Substitutions in a nanobody against a TfoX/Sxy family protein

The target is a bacterial TfoX/Sxy family protein, or possibly one domain of it: MNDLLAGLPALTHRRMFGAYGLYSAGRFFAIIDDGTLYLKADEALKEEFKEAGSIVFSYPMKDGEVATLNYWSLPEEALEDHELAKVWALKSIAIANPPKKR

The starting nanobody, numbered sequentially along its chain, is: QVQLQESGGGLVQAGSSLRLACAATGSTFGIVAMGWYRQAPGKQRGMVAIITSSGRANYADSVKGRFTISRDNAKNTVYLQMNSLKPEDTATYYCHALVDLSVYGRGGAVSYWGQGTQVTVSS

In silico complex, binder last:
Amino acid sequence: MNDLLAGLPALTHRRMFGAYGLYSAGRFFAIIDDGTLYLKADEALKEEFKEAGSIVFSYPMKDGEVATLNYWSLPEEALEDHELAKVWALKSIAIANPPKKR
Amino acid sequence: QVQLQESGGGLVQAGSSLRLACAATGSTFGIVAMGWYRQAPGKQRGMVAIITSSGRANYADSVKGRFTISRDNAKNTVYLQMNSLKPEDTATYYCHALVDLSVYGRGGAVSYWGQGTQVTVSS
Repeated sequence: MNDLLAGLPALTHRRMFGAYGLYSAGRFFAIIDDGTLYLKADEALKEEFKEAGSIVFSYPMKDGEVATLNYWSLPEEALEDHELAKVWALKSIAIANPPKKR
Repeated sequence: QVQLQESGGGLVQAGSSLRLACAATGSTFGIVAMGWYRQAPGKQRGMVAIITSSGRANYADSVKGRFTISRDNAKNTVYLQMNSLKPEDTATYYCHALVDLSVYGRGGAVSYWGQGTQVTVSS
């Protein structure tokens, strides 16, 4: 996973409940959950992920409910291609919130 | 600043082929990918194909096997070969370029879009 994204600038991570959050230059753009990379999307970018065959991140809540976040699995073709993976990651970074100014 | 100019659109009958071209000019150094998107009236703009600077491509499922994206790095130009066109391929086709801002010492990325070229496929 980390090797696939090695070309991103200032890549860092933080531990979350059962998962990791990924940042590039202070922009939170992805989660890794159970070995799967999910990239942040907005309403437009989620349609690109859907067209490429990606799956939305979901998790169980209270009994009988499943919640989702607008984070989408890396397209299958990009799992074997670091250049494609970087392109998808940069798309997510582009729509991620910028770091707060001080 | 990147400027994108599309060409090659037109009106064709179903089953025909078209080839779109998009030339990138200006500050093209940071382009990491280019691609084609399309928008039909009343629909959201959707991804058709993307290609990296080294030629790796991703396609929308709806066009796999019919469309091929290619790139001429010397001309900073990408092409979309569209075969076996269907009426549902009717849309305005937009060229897109993704720039990695790290080449300018910044975080993030920025998108540039062309003005669009119309493709109309009649039955």

Every structure and change in binding here comes from prediction rather than measurement.

With Asn58Arg and Tyr59Phe in CDR2, is predicted binding tightened or loosened? Asn58 hydrogen-bonds to the target's Glu77 and Trp88 and rests on Leu84, while Tyr59 grazes Glu51. Tightened, by the look of it. Arg58 forms a salt bridge with Glu77, and Phe59 makes no lasting contact. The charge pair probably outweighs the lost contacts with Trp88 and Leu84, though neither substitution is tested alone. This candidate becomes the reference, the best design so far.

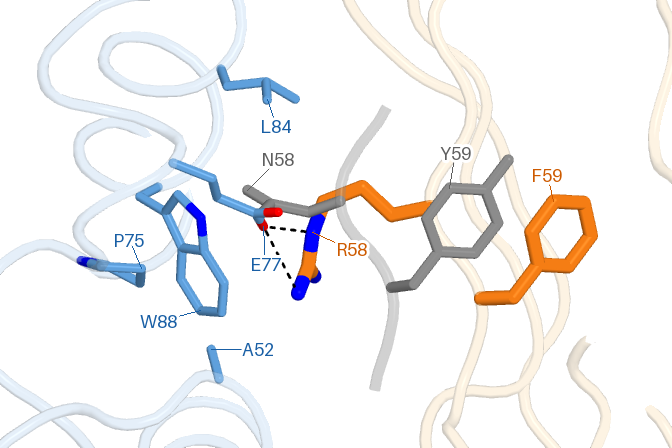
Asn58Arg and Tyr59Phe, with old side chains in gray, new ones in orange and target residues including Glu77, Leu84 and Trp88 in blue. In every panel, a dashed line is a polar contact in that particular model; a bond that most other predictions lack is treated as absent in the text.

Up, down or flat: how do Asp100Tyr and Ala109Gly in CDR3 affect predicted binding? Asp100 forms a salt bridge with the target's Lys86, and Ala109 sits against its Leu90, Ile93 and Ala94. Down, sharply. No reliable complex emerges. Tyrosine gives up the negative charge and glycine removes a methyl group from a hydrophobic patch, so either could be responsible.

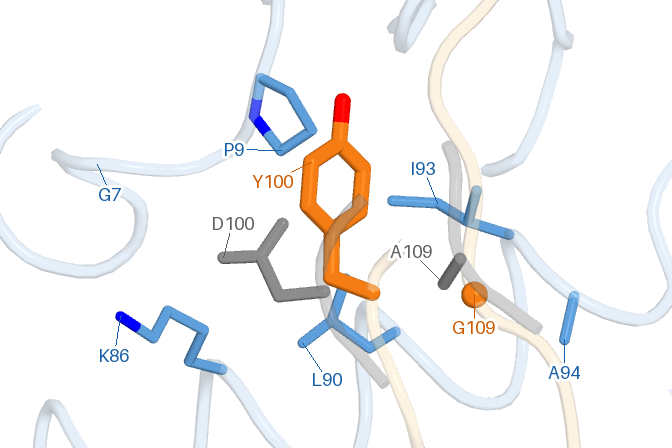
Asp100Tyr and Ala109Gly with the target's Lys86, Leu90, Ile93 and Ala94.

Can a candidate with Ser54Asp and Gly108Ala out-bind the reference in prediction? Ser54 in CDR2 hydrogen-bonds to the target's Glu83, and Gly108 in CDR3 skims Ser24, Ile93 and their neighbors. No, it falls far short. Its position on the target is uncertain. Aspartate would put a negative charge beside Glu83, a plausible cause, though alanine may contribute.

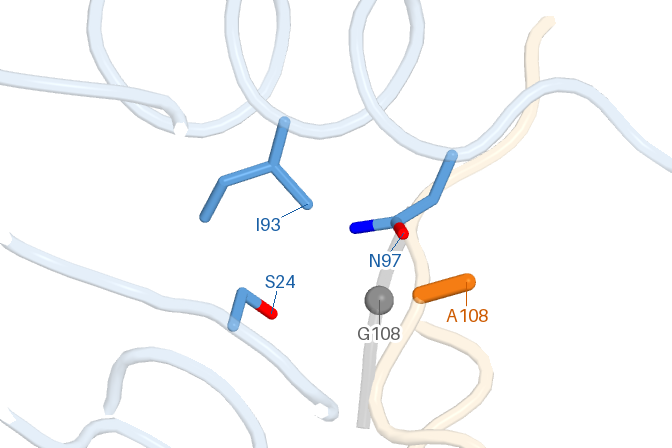
Gly108Ala with the target's Ser24, Ile93 and Asn97.

Does Arg56Lys tighten or loosen modelled binding? Arg56 in CDR2 has a salt bridge with the target's Asp81. It appears to tighten it. Lys56 pairs with both Asp81 and Glu83 and lies against Leu84. The charge is unchanged, so lysine's slimmer tip probably fits better between the acids. The reference now includes Lys56.

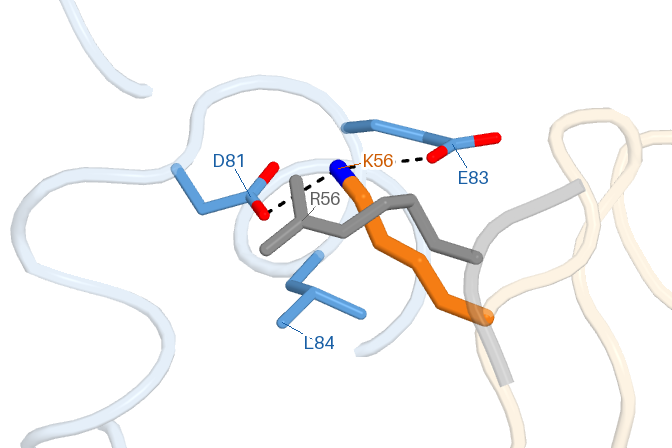
Arg56Lys with the target's Asp81, Glu83 and Leu84.

Do Leu98Arg and Gly107Asp in CDR3 send predicted binding up, down or neither? Leu98 nestles against the target's Val87, Leu90 and Lys91, while Gly107 brushes Ala10, Ser24 and Ala25. Far down. The candidate has no trustworthy placement. Arginine would bring a charge onto a largely hydrophobic helix face next to Lys91, which seems unfavorable, but the aspartate's share is unknown.

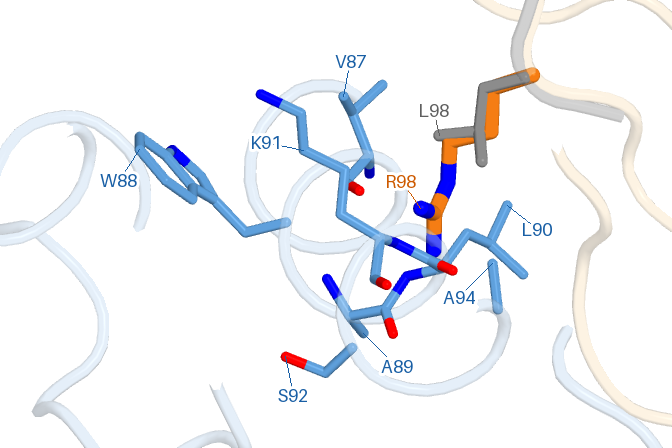
Leu98Arg, superimposed on the reference, with the target's Val87, Leu90 and Lys91.

Are Ser102Asn and Ser111Gly in CDR3 expected to out-bind the reference? Ser102 leans on the target's Pro9, and Ser111 just reaches its Ala94. No, they roughly tie. Asn102 still meets Pro9, and Gly111 remains at the fringe of Ala94. These modest changes seem to be tolerated, and the reference stays as it is.

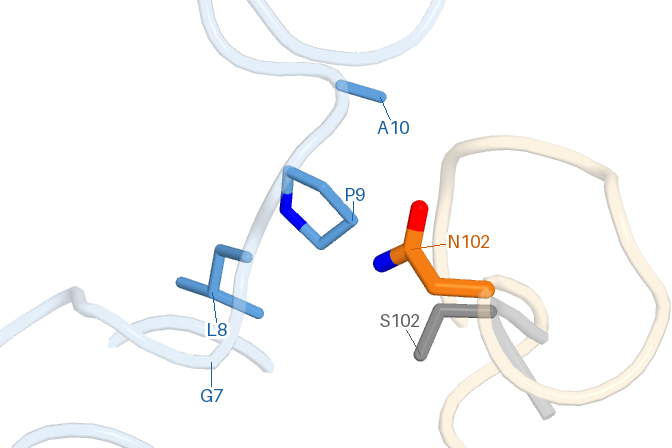
Ser102Asn with the target's Gly7, Leu8, Pro9 and Ala10.

With Ile50Tyr and Ser53Lys in CDR2, is the computed grip tighter or looser? Ile50 only grazes the target's Val87 and Lys91, and Ser53 is similarly loose against Glu83. Tighter, it seems. Tyr50 settles against Val87 and Lys91, Lys53 makes a backbone hydrogen bond to Glu83, and the binder's Arg58 gains close contact with Glu77 and Leu84. The ring may fill a gap, and lysine may suit the acidic surroundings, but their effects are not separated. Both join the reference.

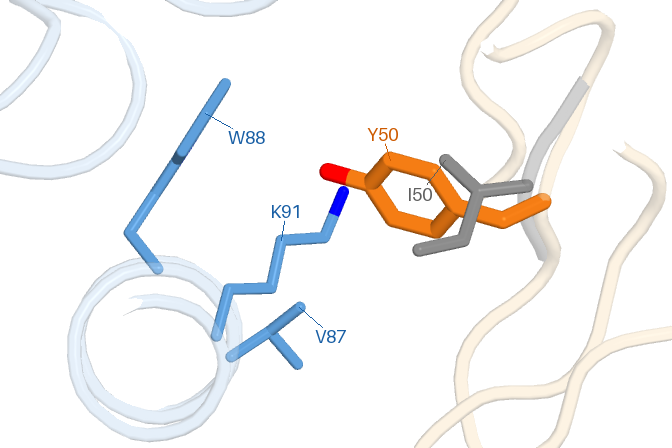
Ile50Tyr with the target's Val87, Trp88 and Lys91.

Up, down or flat: what does Ser111Trp do to predicted binding? Ser111 has only a glancing contact with the target's Ala94. Down. Trp111 lies against both Lys91 and Ala94, so the added contact does not explain the result. Its bulk may strain the base of CDR3.

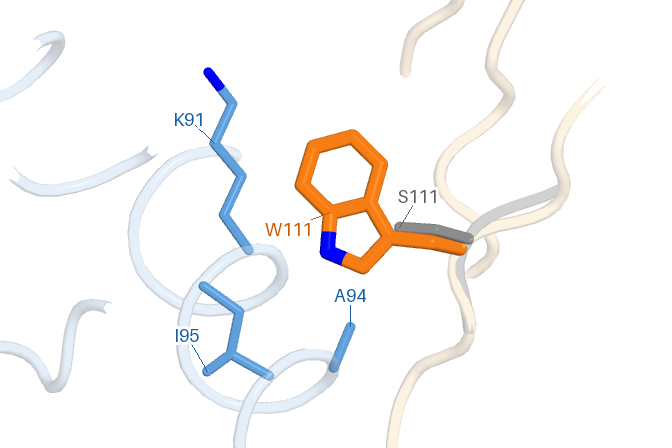
Ser111Trp with the target's Lys91, Ala94 and Ile95.

Can Leu98Phe with Gly108Leu beat the reference in modelled binding? Leu98 covers the target's Val87, Leu90 and Lys91, and Gly108 passes lightly over Ser24, Ala25, Leu90 and Ile93. No, the pair falls well short. No dependable arrangement is found. Both replacements are hydrophobic but larger, so a poor fit of either could dislodge CDR3.

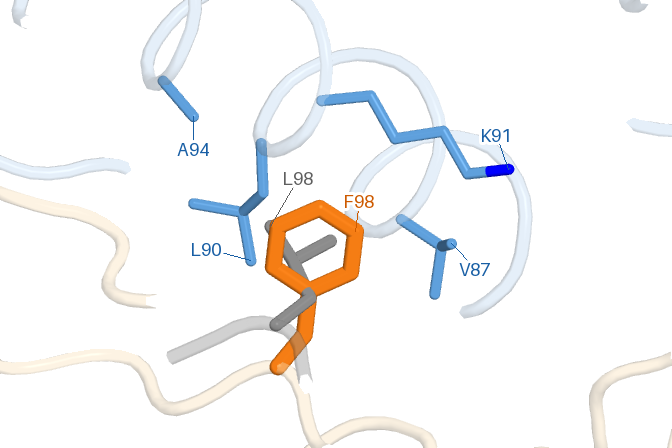
Leu98Phe with the target's Val87, Leu90, Lys91 and Ala94.

Is predicted binding tightened or loosened when Leu98Phe comes with Lys53Ala? Lys53 makes a backbone hydrogen bond to the target's Glu83, and Leu98 spans Val87, Leu90 and Lys91. Loosened greatly, by the look of it. Ala53 loses that bond, and Phe98 keeps only Lys91. A flat ring probably fits this helix face less well than branched leucine, although the loss at position 53 may also matter.

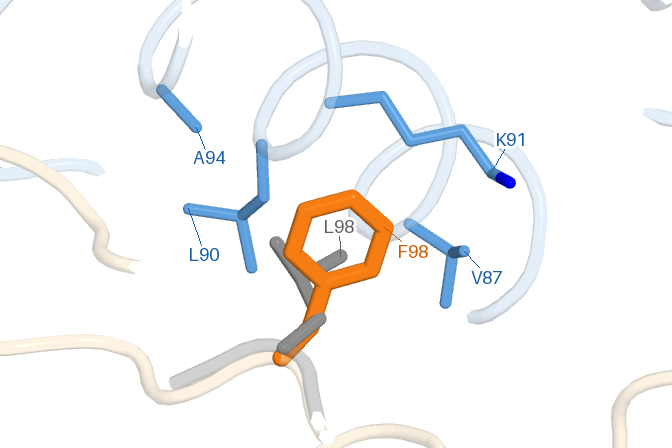
Leu98Phe, from the candidate carrying Lys53Ala, with the target's Val87, Leu90 and Lys91.

Is predicted binding up, down or flat with Lys56Trp and Ser111Lys? Lys56 bridges the target's Asp81 and Glu83, while Ser111 sits at the edge of Ala94. Steeply down. The binder cannot be placed with confidence. Tryptophan cannot form salt bridges, and lysine at 111 would add length and positive charge near the target's Lys91. Both are plausible liabilities.

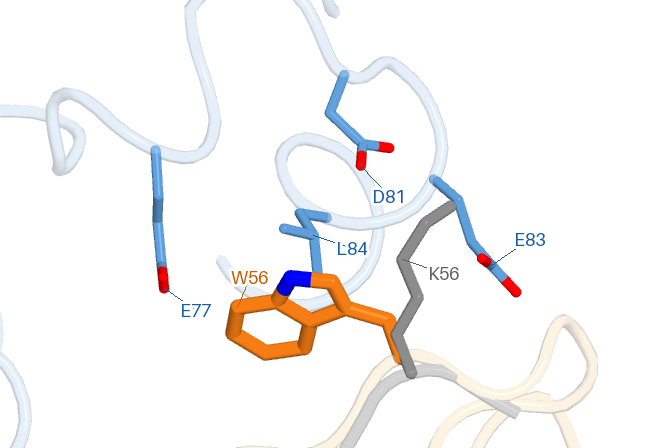
Lys56Trp, superimposed on the reference, with the target's Asp81, Glu83 and Leu84.

Can Tyr50Ile and Lys56Arg, which restore the starting residues, out-bind the reference in prediction? Tyr50 rests on the target's Val87 and Lys91, and Lys56 engages Asp81, Glu83 and Leu84. No, they fall short. Ile50 makes only faint contact, and Arg56 holds Asp81 alone. This agrees with the earlier gain from Lys56 and is consistent with a useful role for Tyr50, without isolating it.

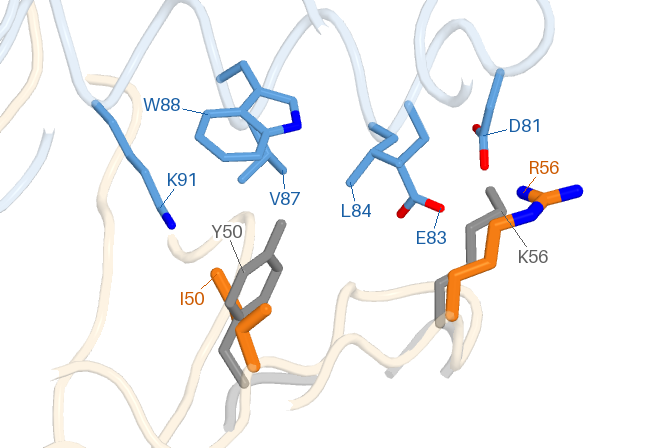
Tyr50Ile and Lys56Arg with the target's Asp81, Glu83, Val87 and Lys91.

Do Gly108Ser and Ser111Trp tighten or loosen the modelled interaction? Gly108 skims the target's Ser24, Ala25, Leu90 and Ile93, and Ser111 brushes Ala94. They appear to loosen it. Ser108 lightly meets Pro9, Ile93 and Asn97, while Trp111 again lies on Lys91 and Ala94. Tryptophan alone gives a broadly similar setback, so serine at 108 may cost little, but it offers no rescue.

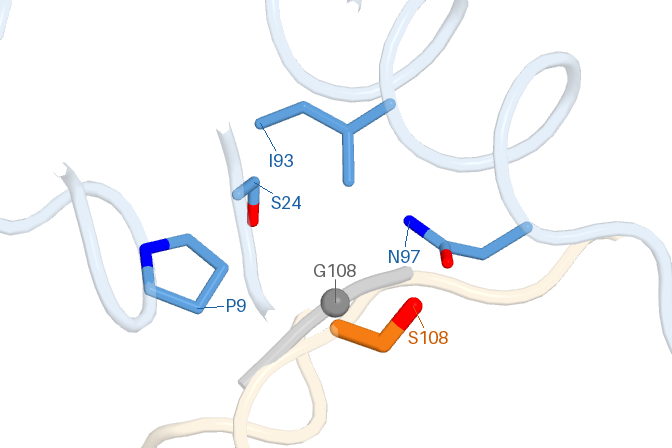
Gly108Ser with the target's Pro9, Ser24, Ile93 and Asn97.

Up, down or flat: where do Phe59Asn and Ala109Val take predicted binding? Phe59 has no lasting contact with the target, whereas Ala109 tucks against its Leu90, Ile93 and Ala94. Down, by a wide margin. Val109 meets the same residues and Asn59 still meets none, so their own contacts explain little. The binder's Arg58 loses its snug fit against Glu77 and Leu84, hinting that valine shifts the binder or that asparagine unsettles CDR2.

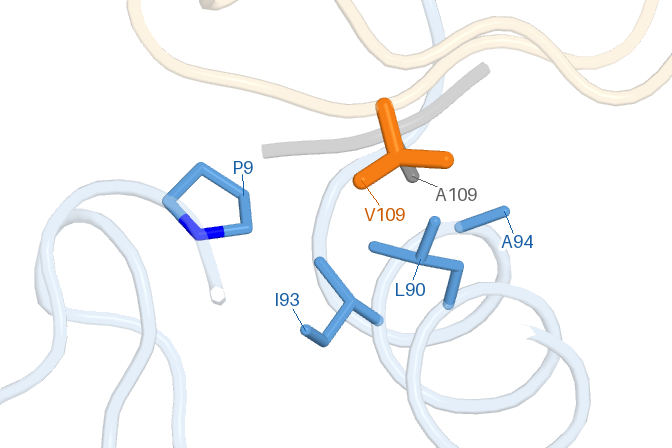
Ala109Val with the target's Pro9, Leu90, Ile93 and Ala94.

Is a candidate with Ser102Arg and Ser111Ala predicted to out-bind the reference? Ser102 rests on the target's Pro9, and Ser111 grazes Ala94. No, it trails badly. Arg102 keeps Pro9 and gains a hydrogen bond to the backbone of Gly7, but it comes close to the target's positively charged Lys86. Ala111 stays peripheral. Repulsion probably outweighs the new bond, though alanine is not tested alone.

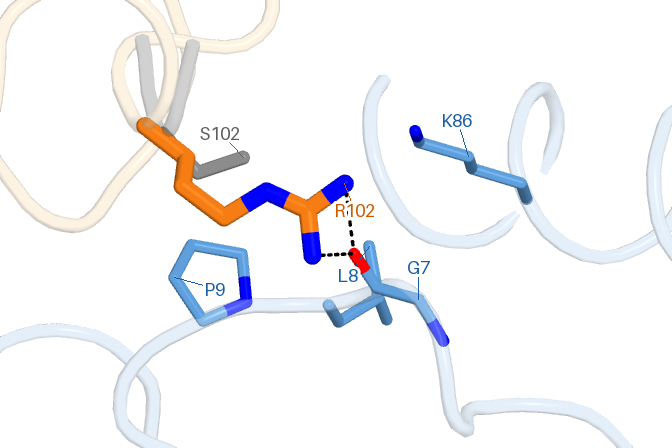
Ser102Arg with the target's Gly7, Pro9 and Lys86.

With Ser111Arg alone, is predicted binding tightened or loosened? Ser111 is only just in reach of the target's Ala94. Much loosened, by the look of it. No credible complex results. Since tryptophan also hurts here and glycine seems tolerated, the position probably has little room for bulk, and positive charge near the target's Lys91 may add to the cost.

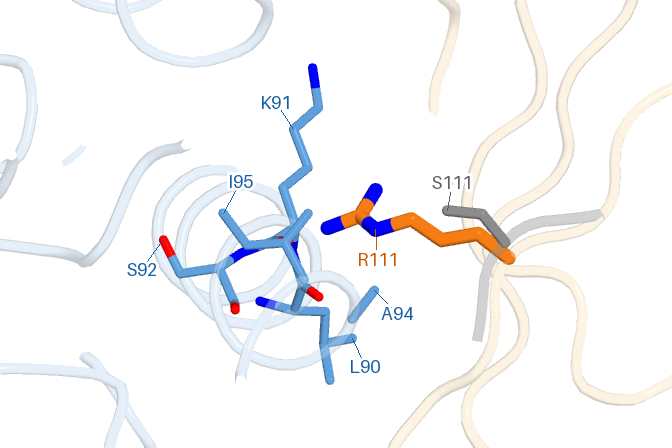
Ser111Arg, superimposed on the reference, with the target's Leu90, Lys91 and Ala94.

Do Asp100Lys and Ser102Asn move predicted binding up, move it down or leave it flat? Asp100 pairs with the target's Lys86 and touches Leu90, while Ser102 meets Pro9. Down, heavily. The binder's placement becomes unreliable. Asn102 appeared in the earlier tie, so suspicion falls on Lys100, which would turn attraction to Lys86 into repulsion.

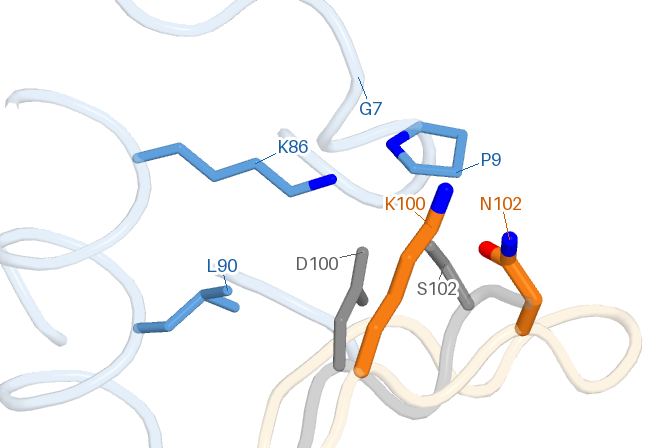
Asp100Lys and Ser102Asn, superimposed on the reference, with the target's Pro9, Lys86 and Leu90.

The best design overall carries Ile50Tyr, Ser53Lys, Arg56Lys, Asn58Arg and Tyr59Phe, all in CDR2. It is predicted to bind far better than the start, with a confidently modelled interface. Its sequence is: QVQLQESGGGLVQAGSSLRLACAATGSTFGIVAMGWYRQAPGKQRGMVAYITKSGKARFADSVKGRFTISRDNAKNTVYLQMNSLKPEDTATYYCHALVDLSVYGRGGAVSYWGQGTQVTVSS

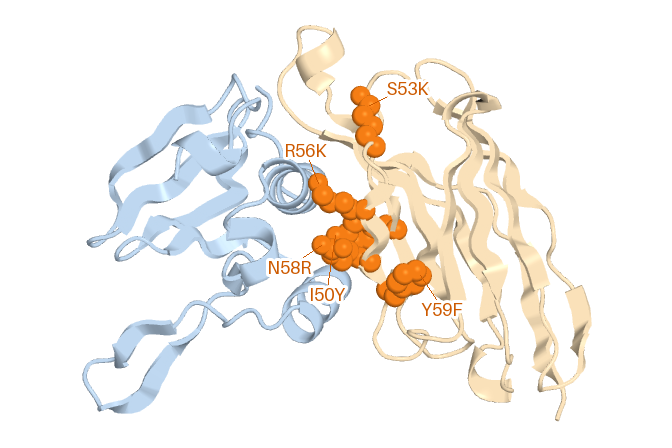
The final complex, with the target in pale blue, the binder in pale orange and side chains that differ from the start as orange spheres.

The predictions favor a binder that meets the target's acidic Glu77, Asp81 and Glu83 with positive charges and hydrogen bonds from CDR2. That means arginine at 58, lysine in preference to arginine at 56, and small hydroxyl side chains at 52 and 54. The favored design also has Lys53 bonding through the backbone to Glu83 and an aromatic Tyr50 against Val87 and Lys91. In the binder's framework, Tyr37 hydrogen-bonds to the target's Glu48.

In CDR3, they favor a close fit to the target's helix face from Val87 to Ala94, with leucine at 98 and alanine at 109, plus a negative charge at 100 for the target's Lys86. Small, uncharged residues appear to suit binder positions 102, 108 and 111. The clearest thing to avoid is a large side chain at 111. Paired substitutions also argue, less directly, against acid at 54, positive charge at 98, 100 or 102, an aromatic ring at 98 and loss of the charge at 56.